Target, Enhancer of rudimentary homolog from Coccomyxa: MEKSHTIVLIQRTQAKNSRTFLDYESLSGAVDGICALFERDLKEKYPHQRELTYDVQQLFTWLDRLHDLSALVFDARLTAYLPFNKAWVKEKMLKQLQRQAGVR

Starting binder, a nanobody numbered sequentially along its chain: QVQLQESGGGLVEAGGSLRLSCLGSGLFLFRPRYGWFRQAPGKEREFVASIFLVLNVTNYADSVKGRFTISRDNAKNTVYLQMSSLKPEDTAVYYCAGRRFRRPAVWGQGTQVTVSS

Here is the predicted structure of the unmutated complex.
């Protein structure tokens, strides 16, 4: 699953034309990609700040304000994509951030 | 350009305390990890402490646990290393490092800490 092709389905607002998808070569790449979307939004909101950081609660609050978020993760044994909801994605994001925190 | 500047080093007696500062300039965005490393003459550089700001998680080398504390003042863009119960073995040049996700670490020039008996 960690190296599985992953498709992230996003609807930013209630408008149907805000639907899009992003694909990644791995689950960890998808998690990093979702963080990067939040980071881009922060940079657009605060374009002149020299230090711009966030905590995990800010990230999860941002995710919860998205109209919809889900993931499709390829399973080689099934030769099919398995669907996962926002709660599952948040759990994987937290675990990945915790691994990053342990690197010296 | 991202730059780090250490300060606060000096001579201190064993059992004493010292506070190192690391001032950042430029952009440390989003998921930075800051750390302190040290190098004594003739030895390899060794890890001392780190902080990962997204989760506010700290890590310490076993040799300094309970004596040193890393912290961050976001308003001042400064990382601190509070050193207590100093020993002659803590004598070294202390380096601050900052790392952004998937980028090489940026290092300061170092500050000398000398602990006398």
């Amino acid at each position: 699953m960690e190296k599985s092709h992953t498709i992230v389905l996003i609807q930013r607002t209630q408008a149907k034309n805000s639907r899009t998808f992003l694909d990644y070569e791995s689950l960890s790449g998808a998690v990093d990609g979702i963080c990067a979307l939040f980071e881009r939004d922060l940079k657009e909101k605060y374009p002149h700040q020299r230090e711009l950081t966030y905590d995990v609660q800010q990230l999860f609050t941002w995710l919860d304000r998205l109209h919809d978020l889900s993931a499709l993760v390829f399973d080689a044994r099934l030769t099919a994509y398995l669907p996962f909801n926002k709660a599952w994605v948040k759990e994987k994001m937290l675990k990945q951030l915790q691994r990053q925190a342990g690197v010296r | 350009q991202v730059q780090l500047q250490e300060s606060g080093g000096g001579l201190v007696e064993a059992g004493g305390s010292l506070r190192l500062s690391c001032l950042g300039s430029g952009l440390f965005l989003f998921r930075p990890r800051y750390g302190w490393f040290r190098q004594a003459p003739g030895k390899e550089r060794e890890f001392v402490a780190s902080i990962f700001l997204v989760l506010n998680v700290t890590n310490y080398a076993d040799s300094v646990k309970g004596r040193f504390t890393i912290s961050r003042d976001n308003a001042k863009n400064t990382v601190y290393l509070q050193m207590s119960s100093l020993k002659p073995e803590d004598t070294a040049v202390y380096y601050c490092a900052g790392r952004r996700f998937r980028r090489p670490a940026v290092w300061g020039q170092g500050t000398q800490v000398t602990v006398s008996s």

The site on the target combines helical residues (Asp32, Glu39, Lys43, Val56 and the stretch from Leu94 to Gly102) with a loop from Arg50 to Asp55 and the tail, Val103 and Arg104. The structures and binding outcomes here all come from computation, and none has been measured. Each variant is compared with the parent, the best design so far.

Problem: In CDR1, what is the effect of valine in place of Phe30?

Solution: Computed binding goes down. Phe30 packs against target Glu39, Leu42, Leu52 and Tyr54, with a backbone hydrogen bond to Leu52. Valine loses Leu42 and that bond, and binder Leu29 leaves target Leu52, so this loop seems to need the larger side chain.

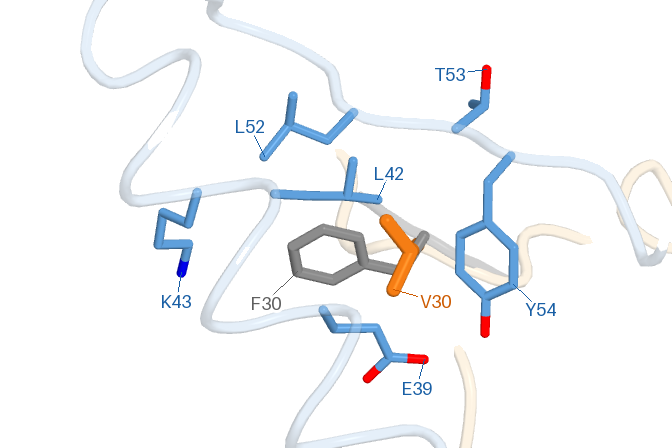
Valine in place of Phe30 near target Glu39, Leu42, Leu52 and Tyr54, with the old side chain gray, the new one orange and the target blue. Only one of the repeated predictions is pictured each time, with dashes for its possible hydrogen bonds; some don't hold up in repeat predictions, and the text doesn't count them.

Problem: How does CDR1 fare with tyrosine in place of Gly26, asparagine in place of Leu29 and tyrosine in place of Pro32?

Solution: Predicted binding is about unchanged, so the parent stays. None of the new residues steadily touches the target. Binder Phe28 takes over from Leu29 against target Leu52, and Phe30 takes over from Pro32 against target Thr53, which may offset the losses.

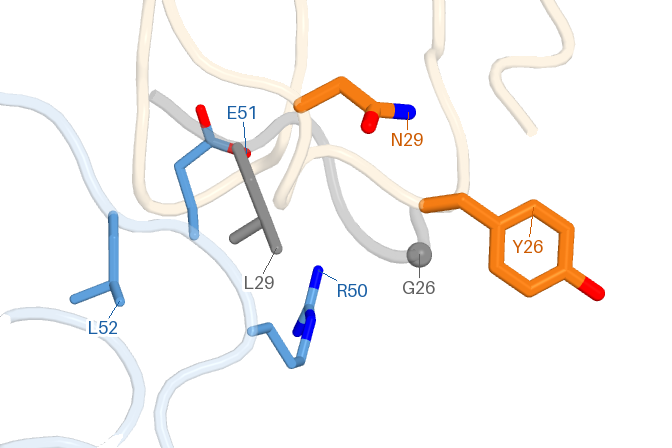
Tyrosine in place of Gly26 and asparagine in place of Leu29, with target Arg50, Glu51 and Leu52.

Problem: What follows from histidine in place of Phe28, phenylalanine in place of Arg31 and phenylalanine in place of Arg33, all in CDR1?

Solution: The variant ranks far lower and cannot be placed reliably. In the parent, Arg31 forms salt bridges with target Asp32 and Glu39, and Arg33 hydrogen-bonds to the backbone of target Gln100 and Val103. Phenylalanine can do neither job, though no single edit can be blamed.

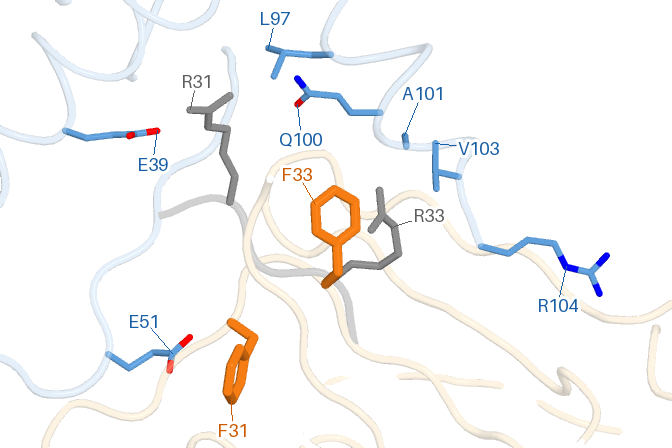
Phenylalanines in place of Arg31 and Arg33, overlaid on the parent's pose near target Glu39, Gln100 and Val103.

Problem: In CDR2, what does arginine in place of Asn59 do?

Solution: The variant ranks about level with the parent. A hydrogen bond to the backbone of target Ala101 gives way to packing on Gly102, which may compensate, although the new positive charge lies near target Arg104.

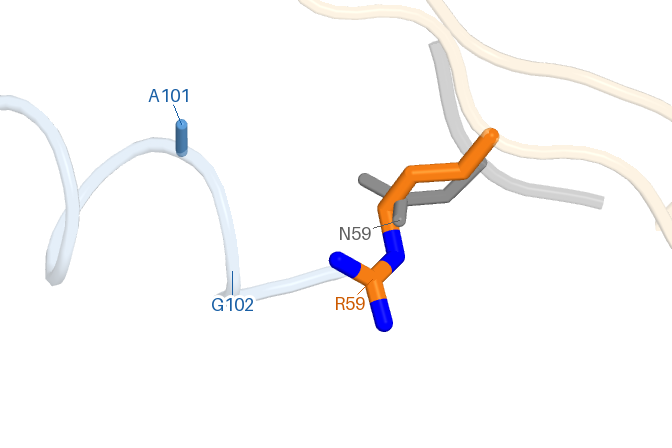
Arginine in place of Asn59, beside target Ala101 and Gly102.

Problem: How does CDR2 respond to phenylalanine in place of Leu55?

Solution: The modelled interaction gets much weaker, and no dependable pose emerges. Leu55 nestles against target Val56, Leu97 and Gln98. Phenylalanine is also hydrophobic, so its larger, rigid ring is the likely difficulty.

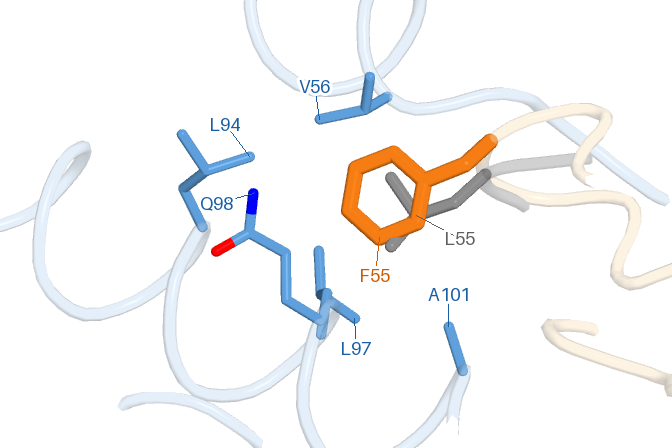
Phenylalanine in place of Leu55, with target Val56, Leu97 and Gln98.

Problem: What happens with alanine in place of Leu29, asparagine in place of Tyr34 and tyrosine in place of Leu55?

Solution: Computed binding goes down sharply, leaving the pose uncertain. The edits remove the leucine that rests on target Leu52 and the tyrosine that hydrogen-bonds to target Glu51. Another ring at binder position 55 could explain the drop, but the effects cannot be separated.

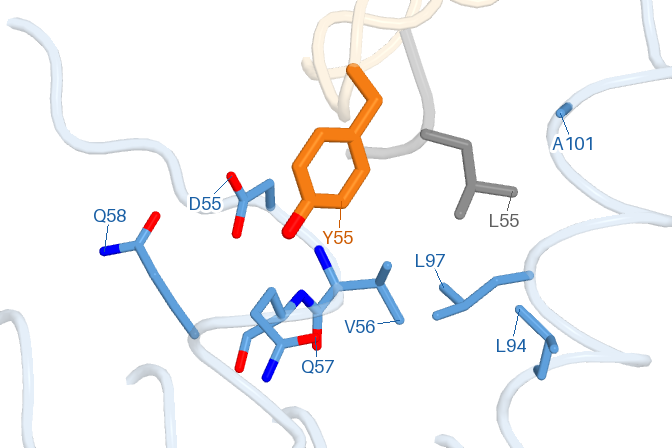
Tyrosine in place of Leu55, overlaid on the parent's pose near target Val56, Leu94 and Leu97.

Problem: Back in CDR1, what comes of glycine in place of Leu29?

Solution: Predicted binding is improved, and this variant becomes the parent. Glycine only grazes target Leu52, but its neighbours shift. Binder Leu27 trades packing on target Arg50 for a backbone hydrogen bond to Glu51, while Phe30 gains target Lys43 and loses its backbone bond to Leu52. Glycine's flexibility may let the loop settle more comfortably.

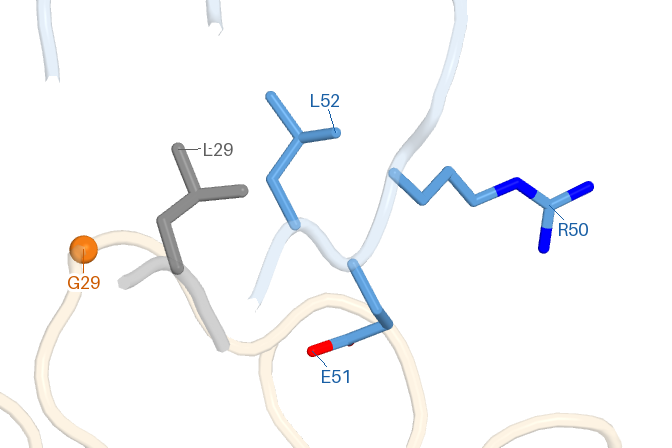
Glycine in place of Leu29, beside target Arg50, Glu51 and Leu52.

Problem: Where does leucine in place of Phe52, in CDR2, rank?

Solution: It ranks far lower. The ring spans target Leu97, Gln100 and Ala101, whereas leucine reaches only Ala101, and binder Val54 also loses its packing on target Val56. This helical surface appears to need a broad side chain.

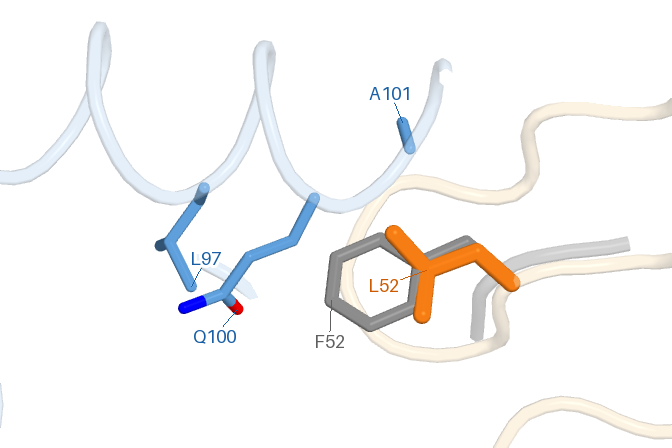
Leucine in place of Phe52, facing target Leu97, Gln100 and Ala101.

Problem: How does CDR1 fare with threonine in place of Phe28, serine in place of Arg31 and arginine in place of Pro32?

Solution: The modelled interaction gets stronger, and all three edits carry forward. Thr28, unlike Phe28, touches target Arg50. Ser31 gives up the salt bridges to target Asp32 and Glu39 but hydrogen-bonds to Glu51. Where proline hardly touched the target, Arg32 takes over the Glu39 salt bridge and hydrogen-bonds to Tyr54 and Gln100. Binder Gly29 now pairs backbone to backbone with target Arg50 and Leu52, as Ser31 does with Leu52. The credit belongs to the set.

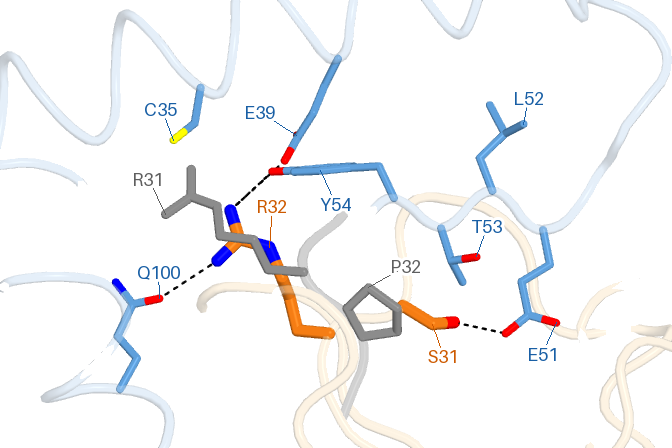
Serine in place of Arg31 and arginine in place of Pro32, with the old binder overlaid on the new pose near target Glu39, Glu51, Leu52, Tyr54 and Gln100.

Problem: What is the result of glycine in place of Leu27, isoleucine in place of Arg32 and proline in place of Arg33?

Solution: Predicted binding is greatly reduced, with no trustworthy pose. Leu27 makes little contact, so the likelier causes are the loss of Arg32's salt bridge to target Glu39 and of Arg33's bonds to the target backbone at Gln100 and Val103.

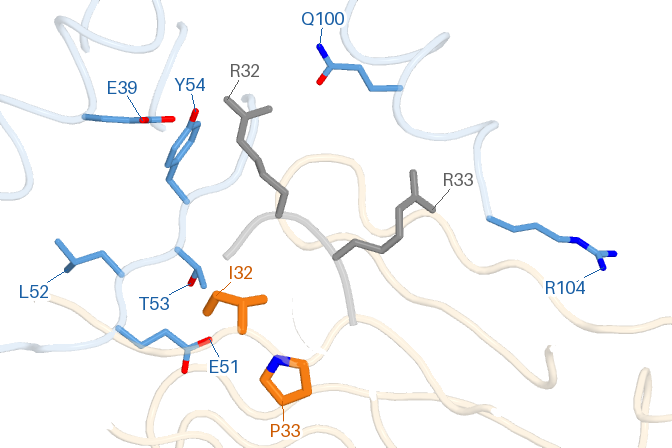
Isoleucine in place of Arg32 and proline in place of Arg33, overlaid on the parent's pose near target Glu39, Gln100 and Arg104.

Problem: What does aspartate in place of Thr28 do in CDR1?

Solution: Computed binding holds about steady, and threonine stays. Aspartate might be expected to pair with target Arg50, but it only brushes that residue. New contacts between binder Leu27 and target Glu51 may make up the difference.

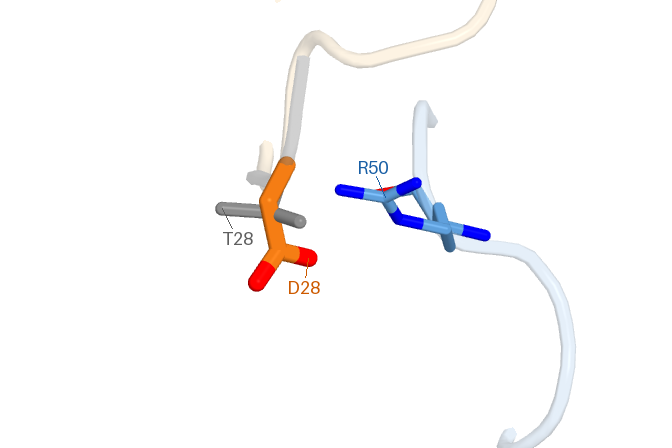
Aspartate in place of Thr28, beside target Arg50.

Problem: And in the same loop, aspartate in place of Ser31?

Solution: Computed binding goes down steeply. Serine's bonds to target Glu51 and Leu52 disappear, and binder Tyr34 and framework Arg72 lose hold of Glu51 too. Repulsion between the aspartate and that glutamate plausibly breaks up the network.

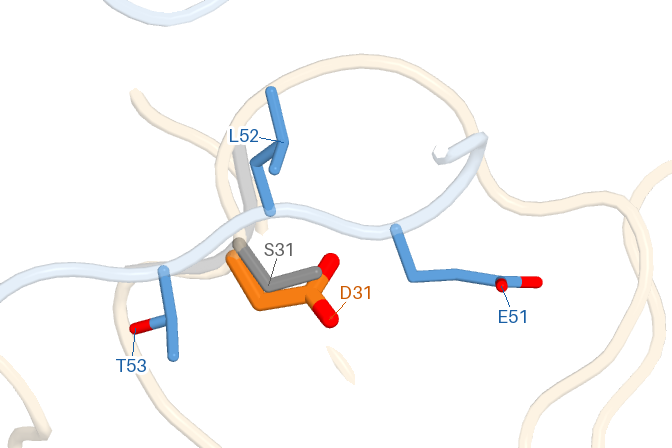
Aspartate in place of Ser31, with target Glu51, Leu52 and Thr53.

Problem: What follows from alanine in place of Ser31, valine in place of Tyr34 and phenylalanine in place of Leu53?

Solution: The variant ranks lower. Neither alanine nor valine has a hydroxyl for target Glu51, and binder Arg72 loses its salt bridge there as well. Phe53, in CDR2, rests on target Thr53 as leucine did, so the Glu51 losses are the likelier cause.

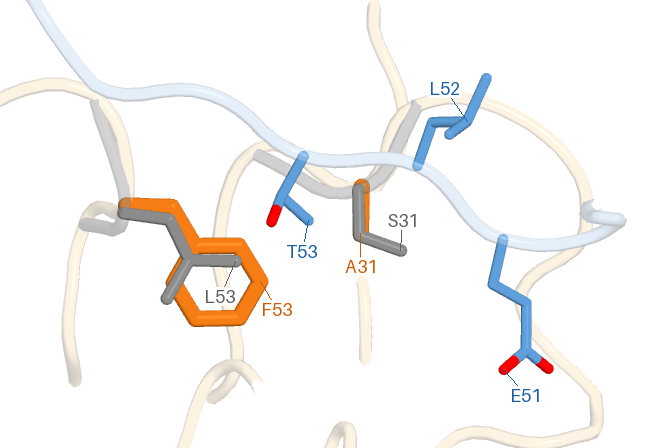
Alanine in place of Ser31 and phenylalanine in place of Leu53, near target Glu51, Leu52 and Thr53.

Problem: On the current parent, what is the effect of valine in place of Phe30?

Solution: Predicted binding is improved this time, and the variant becomes the parent. Valine keeps target Glu39, Leu52 and Tyr54 and exchanges Leu42 for Lys43. A few contacts elsewhere lapse, so contacts alone do not explain the gain. With binder Gly29 and Ser31 now holding the target backbone, the loop may suit a smaller side chain.

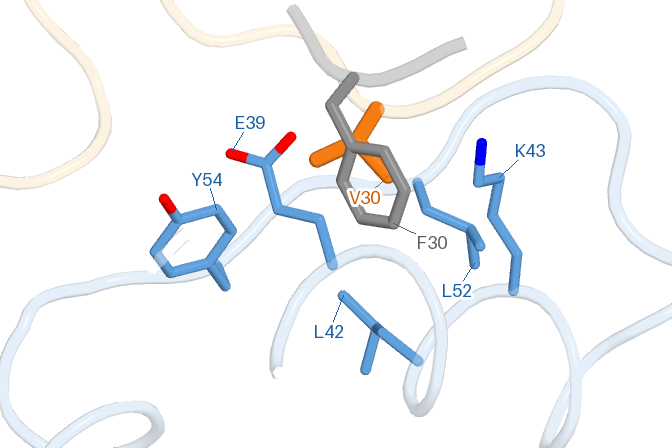
Valine in place of Phe30, among target Glu39, Leu42, Lys43, Leu52 and Tyr54.

Problem: How does tryptophan in place of Ser31 compare?

Solution: It ranks about the same, so serine stays. Tryptophan loses the hydrogen bond to target Glu51 but still packs on it and keeps the backbone bond to Leu52. The aspartate and alanine variants lost both of those, which suggests they matter more than the hydroxyl.

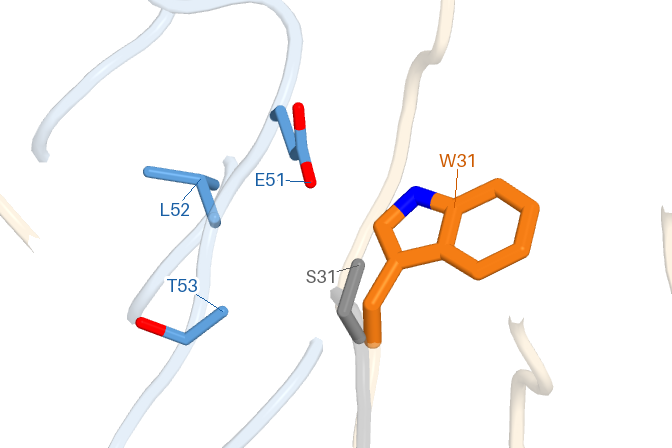
Tryptophan in place of Ser31, beside target Glu51, Leu52 and Thr53.

Problem: In CDR3, what comes of histidine in place of Arg102?

Solution: Predicted binding is essentially unchanged, and arginine stays. The salt bridge to target Asp32 shrinks to a glancing contact, so it seems to contribute little, perhaps because water competes for these charges.

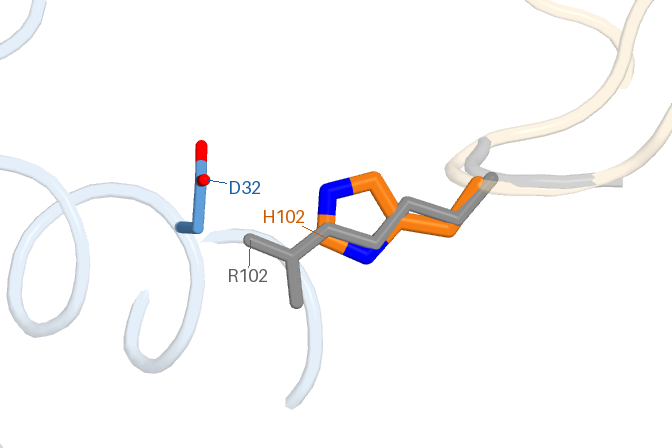
Histidine in place of Arg102, near target Asp32.

Problem: What does alanine in place of Val30 do in CDR1?

Solution: The modelled interaction gets weaker. Alanine keeps target Glu39 but loses Lys43, Leu52 and Tyr54. Despite some new contacts elsewhere, a methyl group seems too small to fill this space.

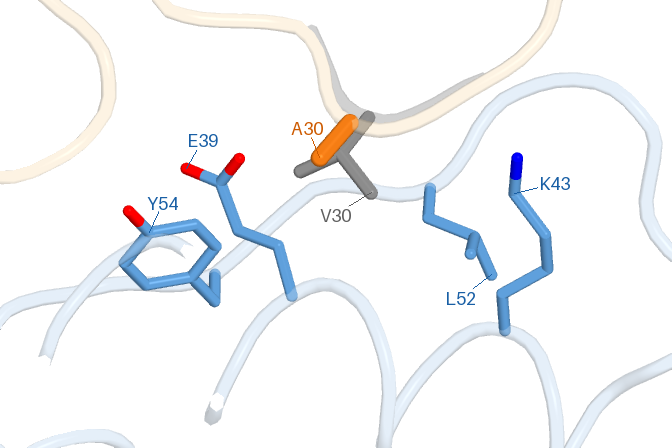
Alanine in place of Val30, with target Glu39, Lys43, Leu52 and Tyr54.

Problem: What happens with asparagine in place of Leu27, tyrosine in place of Arg33 and methionine in place of Val54?

Solution: The variant ranks far lower. Binder position 27 remains peripheral, Tyr33 loses the bonds to the backbone of target Gln100 and Val103, and Met54 keeps its backbone bond to target Val56 but no longer packs on it. Every variant lacking Arg33 fares badly, though each carries other edits too.

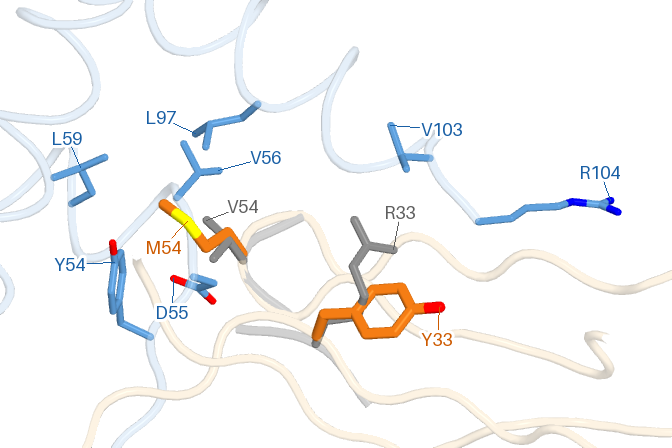
Tyrosine in place of Arg33 and methionine in place of Val54, near target Tyr54, Val56, Leu97 and Val103.

Problem: In CDR2, what is the effect of isoleucine in place of Val54?

Solution: Computed binding stays about level, and valine is kept. Similarly branched, isoleucine preserves the packing on target Tyr54, Val56 and Leu97 and the backbone bond to Val56. Binder Arg32 loses its bond to target Gln100 at no evident cost.

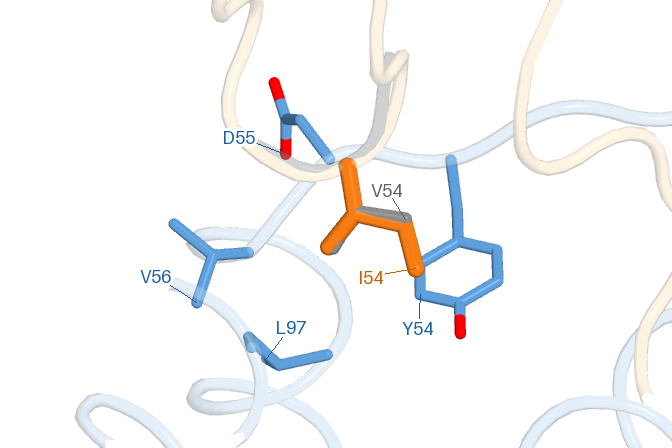
Isoleucine in place of Val54, against target Tyr54, Val56 and Leu97.

The best design carries Thr28, Gly29, Val30, Ser31 and Arg32, all in CDR1. It ranks far higher than the starting binder, and its interface is predicted with confidence.

Final sequence: QVQLQESGGGLVEAGGSLRLSCLGSGLTGVSRRYGWFRQAPGKEREFVASIFLVLNVTNYADSVKGRFTISRDNAKNTVYLQMSSLKPEDTAVYYCAGRRFRRPAVWGQGTQVTVSS

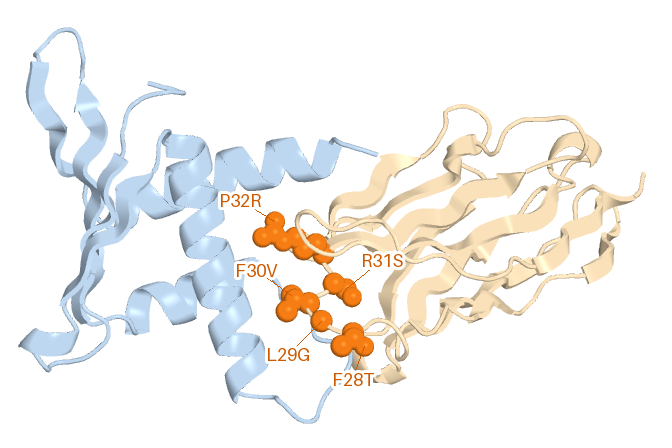
The final complex, with the target pale blue, the binder pale orange and the side chains that differ from the start as orange spheres.

The predictions favor a CDR1 that pairs backbone to backbone with target Arg50 and Leu52, with glycine at binder position 29 and, once that pairing exists, valine at 30. Serine or tryptophan at 31 suits target Glu51, which binder Tyr34 and Arg72 also hold. Arginines at 32 and 33 appear to suit target Glu39 and the backbone at Gln100 and Val103. Against the hydrophobic surface around target Val56, Leu97 and Ala101, the favored CDR2 has phenylalanine at 52, valine or isoleucine at 54 and leucine at 55. Binder positions 28, 59 and 102 tolerate the edits tried singly. The predictions argue against aspartate at 31, alanine at 30, leucine at 52, a ring at 55 and, less certainly, the loss of Arg32 or Arg33.